# Ranking minibinder variants against a glutaredoxin family protein

The target is a glutaredoxin family protein from a Chloroflexota bacterium.

Target sequence: MSYGGAVRPSYPTRAGGAVTQQPPERRVVLYERADCHLCDEVRVLLDRVVGPSAYEHIDVDSDDALIVRYGFRVPVISLDGVDRLEAPMTESEVRSLLA

Starting binder sequence: RVEVRFRLDDFRGQRVSLDVRADRIAVVRHDTTVTERIFPEPLSRRQIELLRRHSTDGTILPGPGRRFIEAAYRRVFERR

A model of the two together, with the target as the first chain:
Amino acid sequence: MSYGGAVRPSYPTRAGGAVTQQPPERRVVLYERADCHLCDEVRVLLDRVVGPSAYEHIDVDSDDALIVRYGFRVPVISLDGVDRLEAPMTESEVRSLLA
Amino acid sequence: RVEVRFRLDDFRGQRVSLDVRADRIAVVRHDTTVTERIFPEPLSRRQIELLRRHSTDGTILPGPGRRFIEAAYRRVFERR
């Protein structure tokens, strides 16, 4: 135990998540890039709709696969791993998805 | 002034180019006319490098570079 027993929860293997609860929080991701006016607008909008700590930011220029998938689609809002909204989008659409 | 140009020879029966300028890009479509649409953001250095890796003499090869320019086309010609 290299970190005071923080290595892993005890098992059995399949019941490693013995409680089987997944985190109850939804996962909201904003795919964005630098020098992107629409991304800035959506960030302001998301901060207002869900709060600045309620979503993740991913810079799509950090990885070739993200560039290909998202580079001209940004900003994109993904929810639980599924791309749901892409620019141009309205505050009403964001609230319908996330509020 | 166009600093770098990347071309697709056949996309939906059209020729399309991505004309890279210092502060913006133009997506140019050649069909019965020549139509240009401006995206007011520049390409990042990483995006240009990706396109160069997937082209020969400015012509985009099949694969990631083609998909990137197709996305640019949809953004300026097919989105609201």

All structures and binding outcomes described here are computed predictions, with no laboratory measurement behind them.

## 1. Candidate Q47K

The mutation Q47K puts a lysine in the binder's first helix, and the candidate ranks far worse than the starting design, which remains the baseline. In that design, binder Q47 forms a hydrogen bond with target R33. With lysine, the binder cannot be placed on the target with confidence, so its new contacts are unknown. Glutamine can accept a hydrogen bond from arginine, whereas a positively charged lysine cannot and may be repelled.

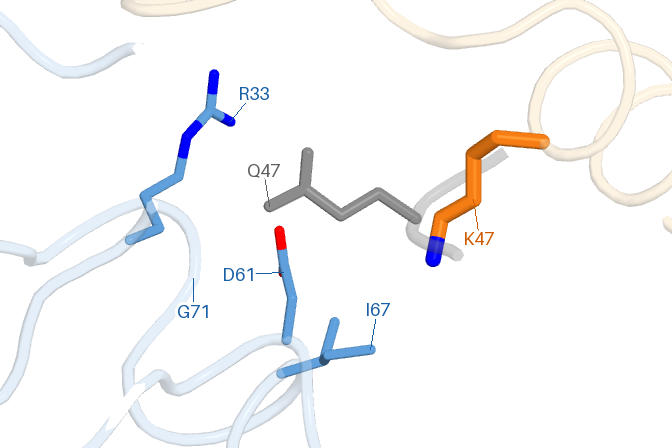
Q47K is overlaid on the baseline pose, with the old side chain in gray, the new one in orange and target residues R33, D61, I67 and G71 in blue. In every panel, a dashed line is a polar contact in that particular model; a bond that most other predictions lack is treated as absent in the text.

## 2. Candidate L50H

L50H, further along the same helix, ranks worse than the baseline and is set aside. Binder L50 rests against D64, I67 and V68 on a target helix, while the histidine variant yields no reliable pose. Leucine is well suited to the aliphatic side chains of isoleucine and valine, and a flat, polar ring probably fits them less well.

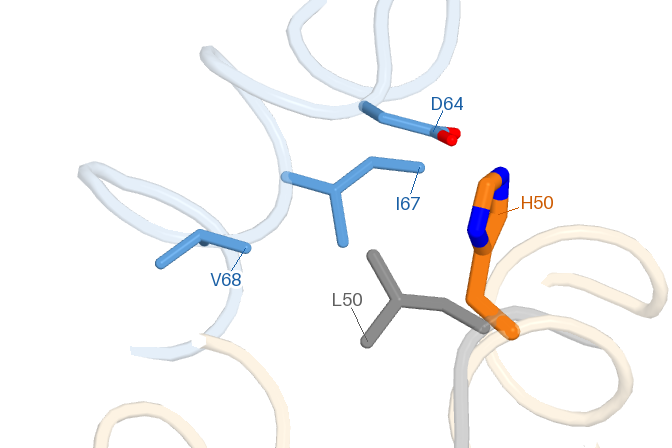
L50H is superimposed on the baseline pose beside target D64, I67 and V68.

## 3. Candidate R67E

R67E reverses a charge in the binder's second helix. It ranks better and becomes the baseline. Both the old arginine and the new glutamate lie against target V68, so that contact does not explain the gain. Elsewhere, binder E41 acquires a hydrogen bond to the backbone of target L38, and binder Q47 loses its bond to target R33. These changes suggest that the binder settles a little differently on the target.

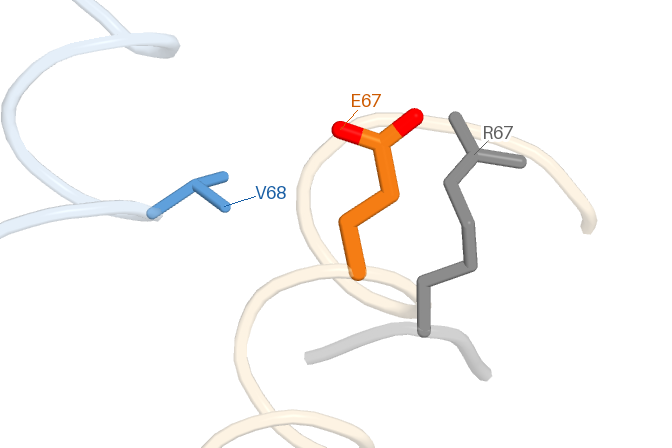
R67E appears next to target V68, with the earlier binder overlaid on the candidate's pose.

## 4. Candidate P64W

With P64W in the second helix, the candidate ranks far worse, so proline stays. In the current baseline, binder P64 touches target D64. The tryptophan variant has no dependable placement on the target. Its large double ring may not fit where the compact proline approaches the target helix, and removing proline's backbone constraint could also alter the binder's local shape.

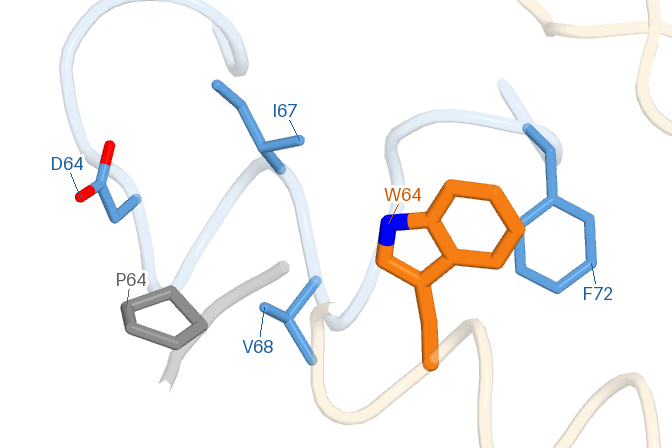
P64W is laid onto the baseline pose near target D64, I67, V68 and F72.

## 5. Candidate Q47D

Q47D introduces an acidic side chain into the first helix and ranks far worse than the baseline. Binder Q47 at this stage nestles among target D61, I67 and G71, forming hydrogen bonds to D61 and to the backbone of G71. No convincing complex is predicted with aspartate, which is shorter, lacks the amide's hydrogen bond donor and could repel target D61. Since both lysine and aspartate do badly, the position appears to favor a neutral amide, and glutamine is retained.

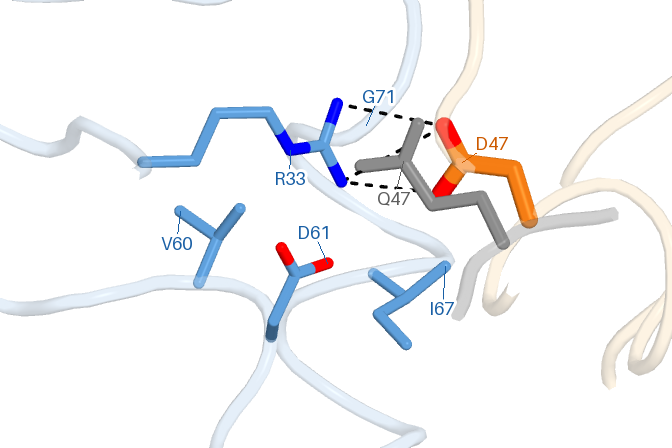
Q47D is shown with target R33, V60, D61, I67 and G71.

## 6. Candidate F68Y

Adding a hydroxyl through F68Y makes the design rank worse, and the baseline is unchanged. Binder F68 projects from the second helix onto target I67, G71 and F72. The tyrosine variant's pose is too uncertain to interpret. One possibility is that the ring already takes up the available room, leaving the hydroxyl crowded or without a polar partner.

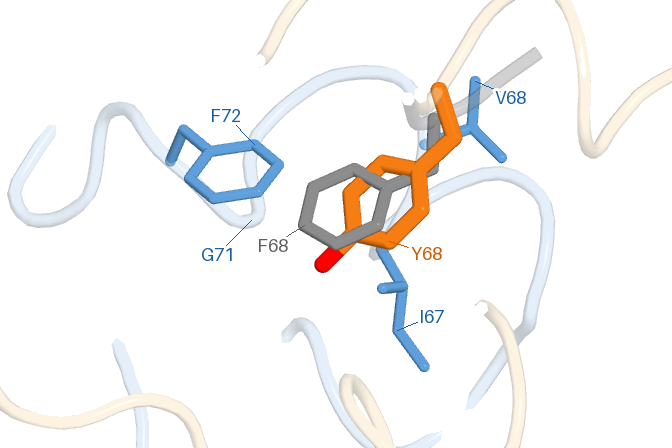
F68Y is drawn alongside target I67, V68, G71 and F72.

## 7. Candidate R46N

R46N, in the first helix, ranks worse and is not carried forward. Binder R46 lies along target D61 and I67 and forms a salt bridge with target D64. Asparagine still touches target D61 and hydrogen bonds to its backbone, but reaches neither of the other partners. A new hydrogen bond from binder R75 to the backbone of target A87 evidently does not compensate. The small amide may cover too little of this surface.

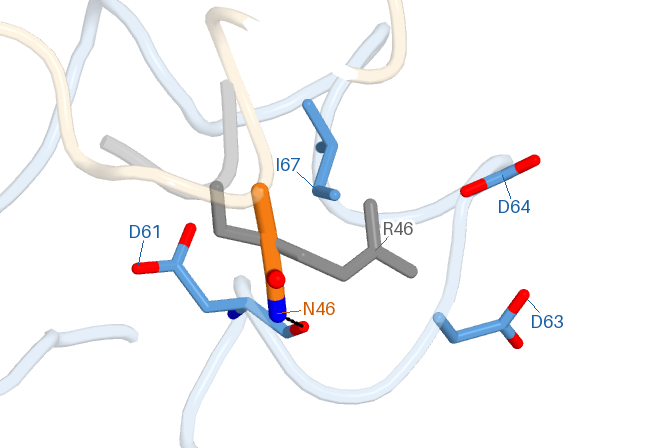
R46N is seen against target D61, D63, D64 and I67.

## 8. Candidate E67F

The candidate carrying E67F ranks far worse, leaving glutamate in the second helix. Binder E67 contacts target V68, and a hydrophobic ring might seem a natural partner for valine, yet no trustworthy pose emerges. Arginine and glutamate are both flexible chains with charged tips, and both allow a modelled complex. The site may therefore be partly exposed to water and poorly suited to a rigid aromatic group.

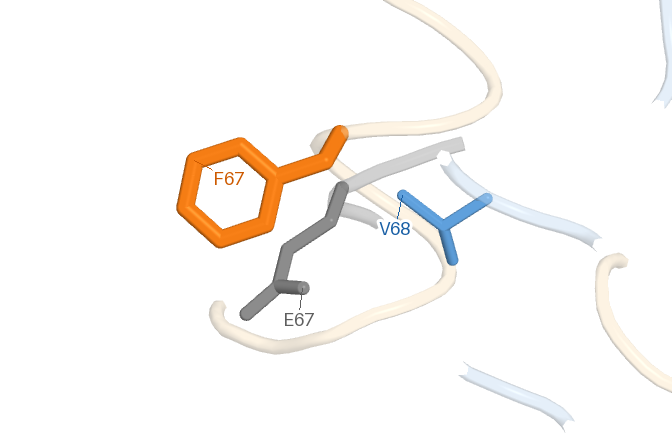
E67F is pictured with target V68.

## 9. Candidate L43Q

L43Q alters the loop before the first helix and ranks about the same, so the baseline keeps its leucine. Glutamine sits against target F72 as leucine does. Binder Q47 regains its hydrogen bond to target R33, while the backbone of binder P42 loses its own. Binder E67 also parts from target V68, and binder F68 from target G71. The position seems to tolerate a neutral polar side chain that still covers the aromatic ring.

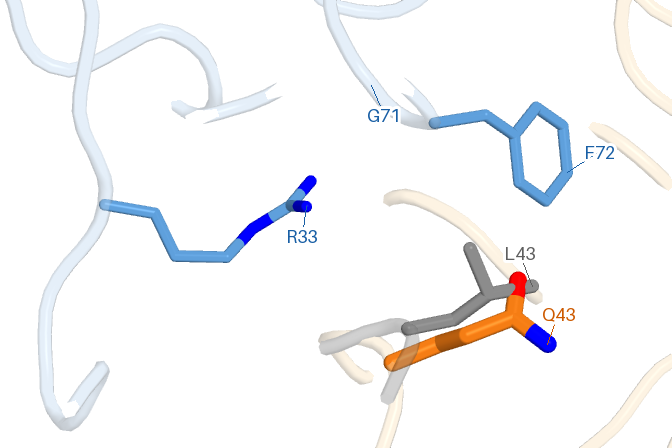
L43Q is shown near target R33, G71 and F72.

## 10. Candidate R46Y

R46Y places an aromatic ring in the first helix, and the result ranks far worse than the baseline. The mutation removes the arginine that pairs with target D64 and lies along target D61 and I67. What tyrosine does instead is unknown, because the binder's position is no longer well defined. Its long, rigid ring may be hard to accommodate where arginine can bend along the surface. Arginine stays.

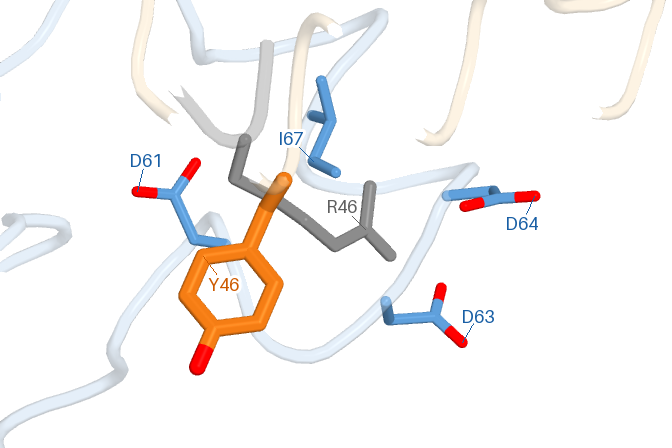
R46Y appears with target D61, D63, D64 and I67.

## 11. Candidate R46H

With R46H the ranking is essentially unchanged, and the mutation is not adopted. Histidine touches only target D61, without arginine's salt bridge to target D64 or its contact with target I67. That salt bridge thus appears dispensable, and its loss alone cannot explain the asparagine and tyrosine results. Histidine may offer a workable size between those two, although the contacts do not settle the matter.

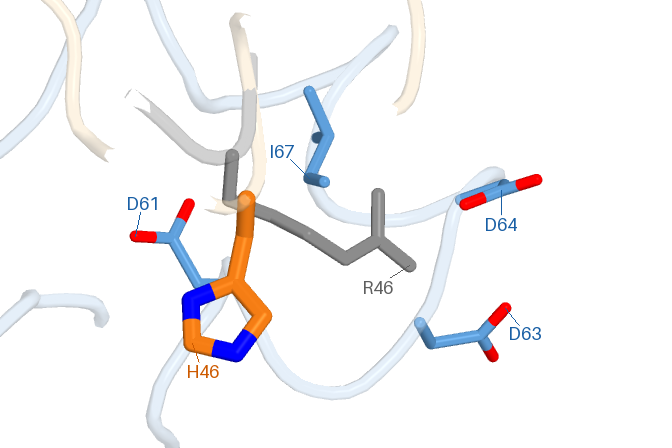
R46H is drawn beside target D61, D63, D64 and I67.

## 12. Candidate F39P

The loop mutation F39P ranks worse, so the baseline stands. Binder F39 presses against target F72, which proline only grazes. Binder P40 gains a contact with target L38, but binder R46 loses its interactions with target D64 and I67, and binder F68 leaves target G71. The likely cost is the loss of packing between aromatic rings, perhaps compounded by the stiffness of consecutive prolines.

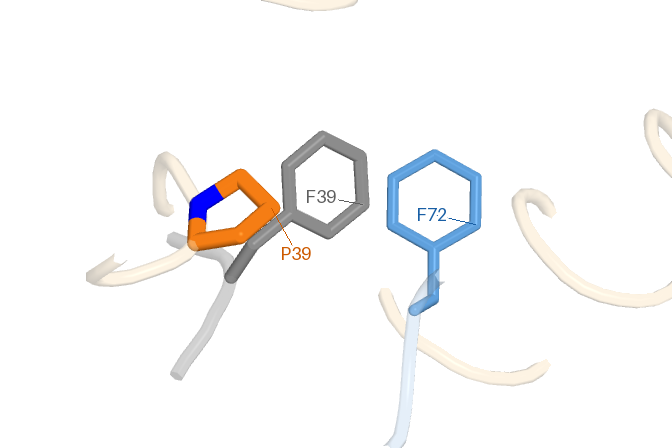
F39P is shown facing target F72.

## 13. Candidate L43E

L43E brings a negative charge into the same loop. It ranks far worse and is discarded. Leucine covers part of target F72, whereas the glutamate variant finds no reliable docking position. The comparison with L43Q is informative, because glutamine has nearly the same shape and is tolerated. Charge is therefore the probable cause, as a carboxylate is costly to pull out of water against a nonpolar ring.

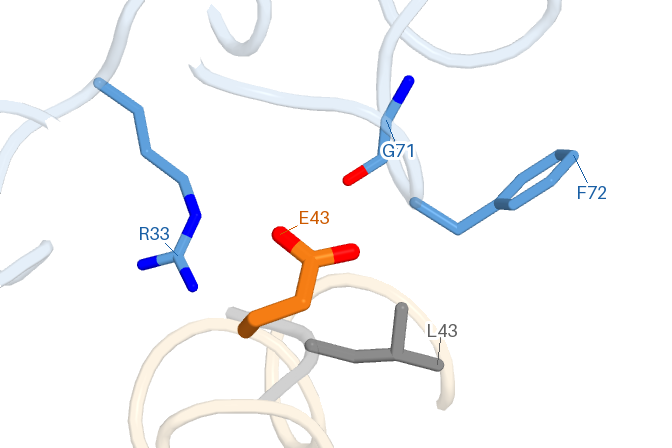
L43E is overlaid on the baseline pose with target R33, G71 and F72.

## 14. Candidate E41T

Shortening a loop side chain with E41T gives a candidate that ranks worse and is not kept. Binder E41 lies against target C36 and H37 and hydrogen bonds to the backbone of target H37 and L38, at the start of a helix. Threonine gives up all of this and merely brushes target R33. Binder R46 also disengages from target D64 and I67, as does binder F68 from target G71. Threonine is probably too short to occupy the patch.

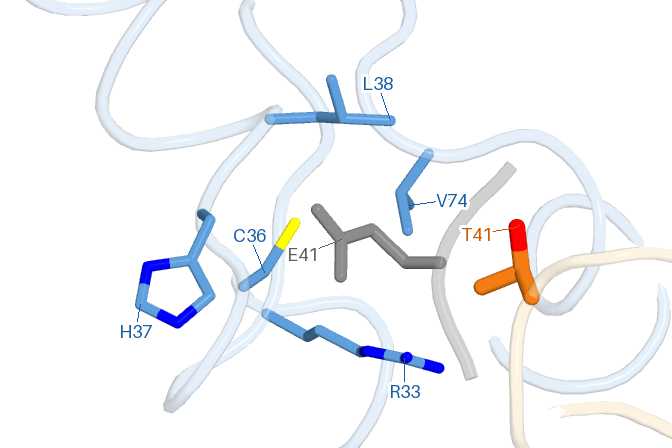
E41T is displayed among target R33, C36, H37, L38 and V74.

## 15. Candidate E41L

E41L ranks better, and it joins R67E in the baseline. Leucine cannot make glutamate's hydrogen bonds to the target backbone, but it settles against target C36 and L38. The only loss elsewhere is the contact between binder R46 and target I67. Read beside the threonine result, this suggests that reaching the patch is what matters, and that hydrophobic packing can more than replace the polar bonds there.

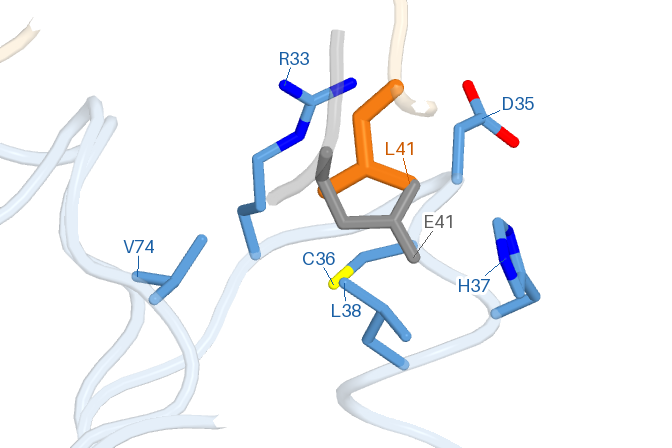
E41L is shown with target R33, D35, C36, H37, L38 and V74.

## 16. Candidate F39L

F39L keeps the loop position hydrophobic and ranks worse than the new baseline. Binder F39 now spans target L38 and F72, while leucine reaches only F72. Binder I25 loses touch with target F72, binder L41 with target C36, and binder Q47 no longer hydrogen bonds to target D61. Together with F39P, this points to a need for the breadth of the phenylalanine ring, which is retained.

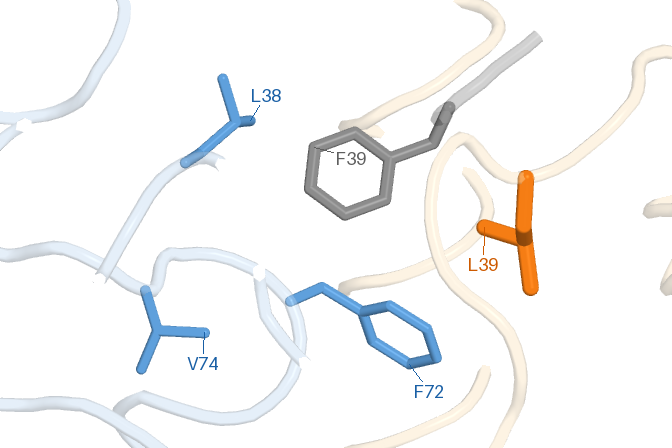
F39L is seen beside target L38, F72 and V74.

## 17. Candidate F68A

F68A trims a ring in the second helix to a methyl group. The candidate ranks better and becomes the baseline. Where phenylalanine touches target I67, G71 and F72, alanine meets only F72. Binder R46 and Q47 now contact target I67, and binder P40 reaches target L38, although binder I25 leaves target F72 and binder Q47 loses its hydrogen bond to target D61. Less bulk may let the first helix sit closer, a reading consistent with the poorer rank of the larger tyrosine.

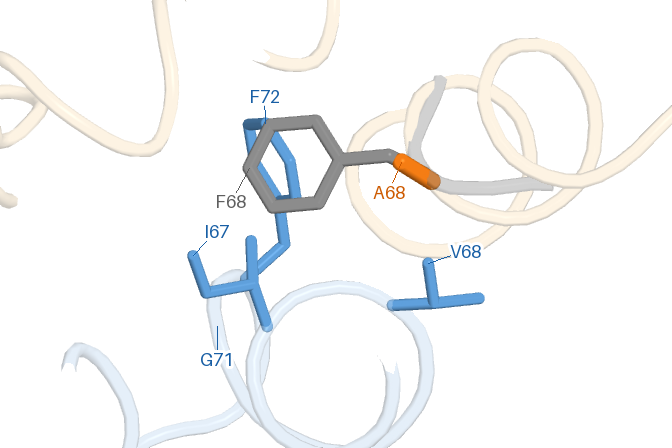
F68A is drawn with target I67, V68, G71 and F72.

## The resulting design and what the target favors

The best design overall carries E41L/R67E/F68A. It ranks far better than the start, and its interface is predicted with confidence.

Final binder sequence: RVEVRFRLDDFRGQRVSLDVRADRIAVVRHDTTVTERIFPLPLSRRQIELLRRHSTDGTILPGPGREAIEAAYRRVFERR

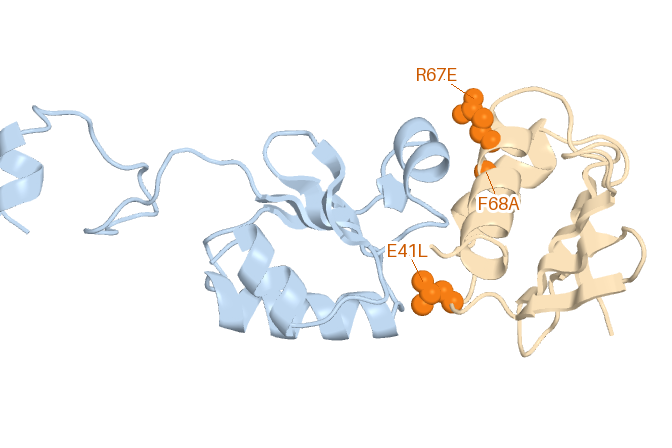
The whole final complex shows the target in pale blue and the binder in pale orange, with the side chains changed by E41L/R67E/F68A as orange spheres.

The predictions favor a binder that surrounds target F72 with nonpolar side chains, here binder L18, F39, L43, L51, A68 and A72. Size matters within this group: position 39 does best with an aromatic ring, while position 68 does best with a small residue. Position 43 accepts leucine or neutral glutamine. On either side, leucine at binder position 41 covers target C36 and L38, and leucine at position 50 covers target I67 and V68.

Polar contacts complete the modelled interface. Binder Q47 bonds to the backbone of target G71 and is favored over either charged replacement. Binder S44, R46 and R53 engage the target's acidic stretch from D61 to D64, with histidine an acceptable alternative at position 46. Binder R75 and R79 bond to the target backbone, though neither is varied here. At binder position 67, glutamate is preferred.

The binder changes that the predictions disfavor most are a charge at position 47, a carboxylate at 43, and large aromatic rings at 46, 64 or 67. Histidine at 50, asparagine at 46, threonine at 41, tyrosine at 68 and loss of the ring at 39 carry smaller but clear predicted costs.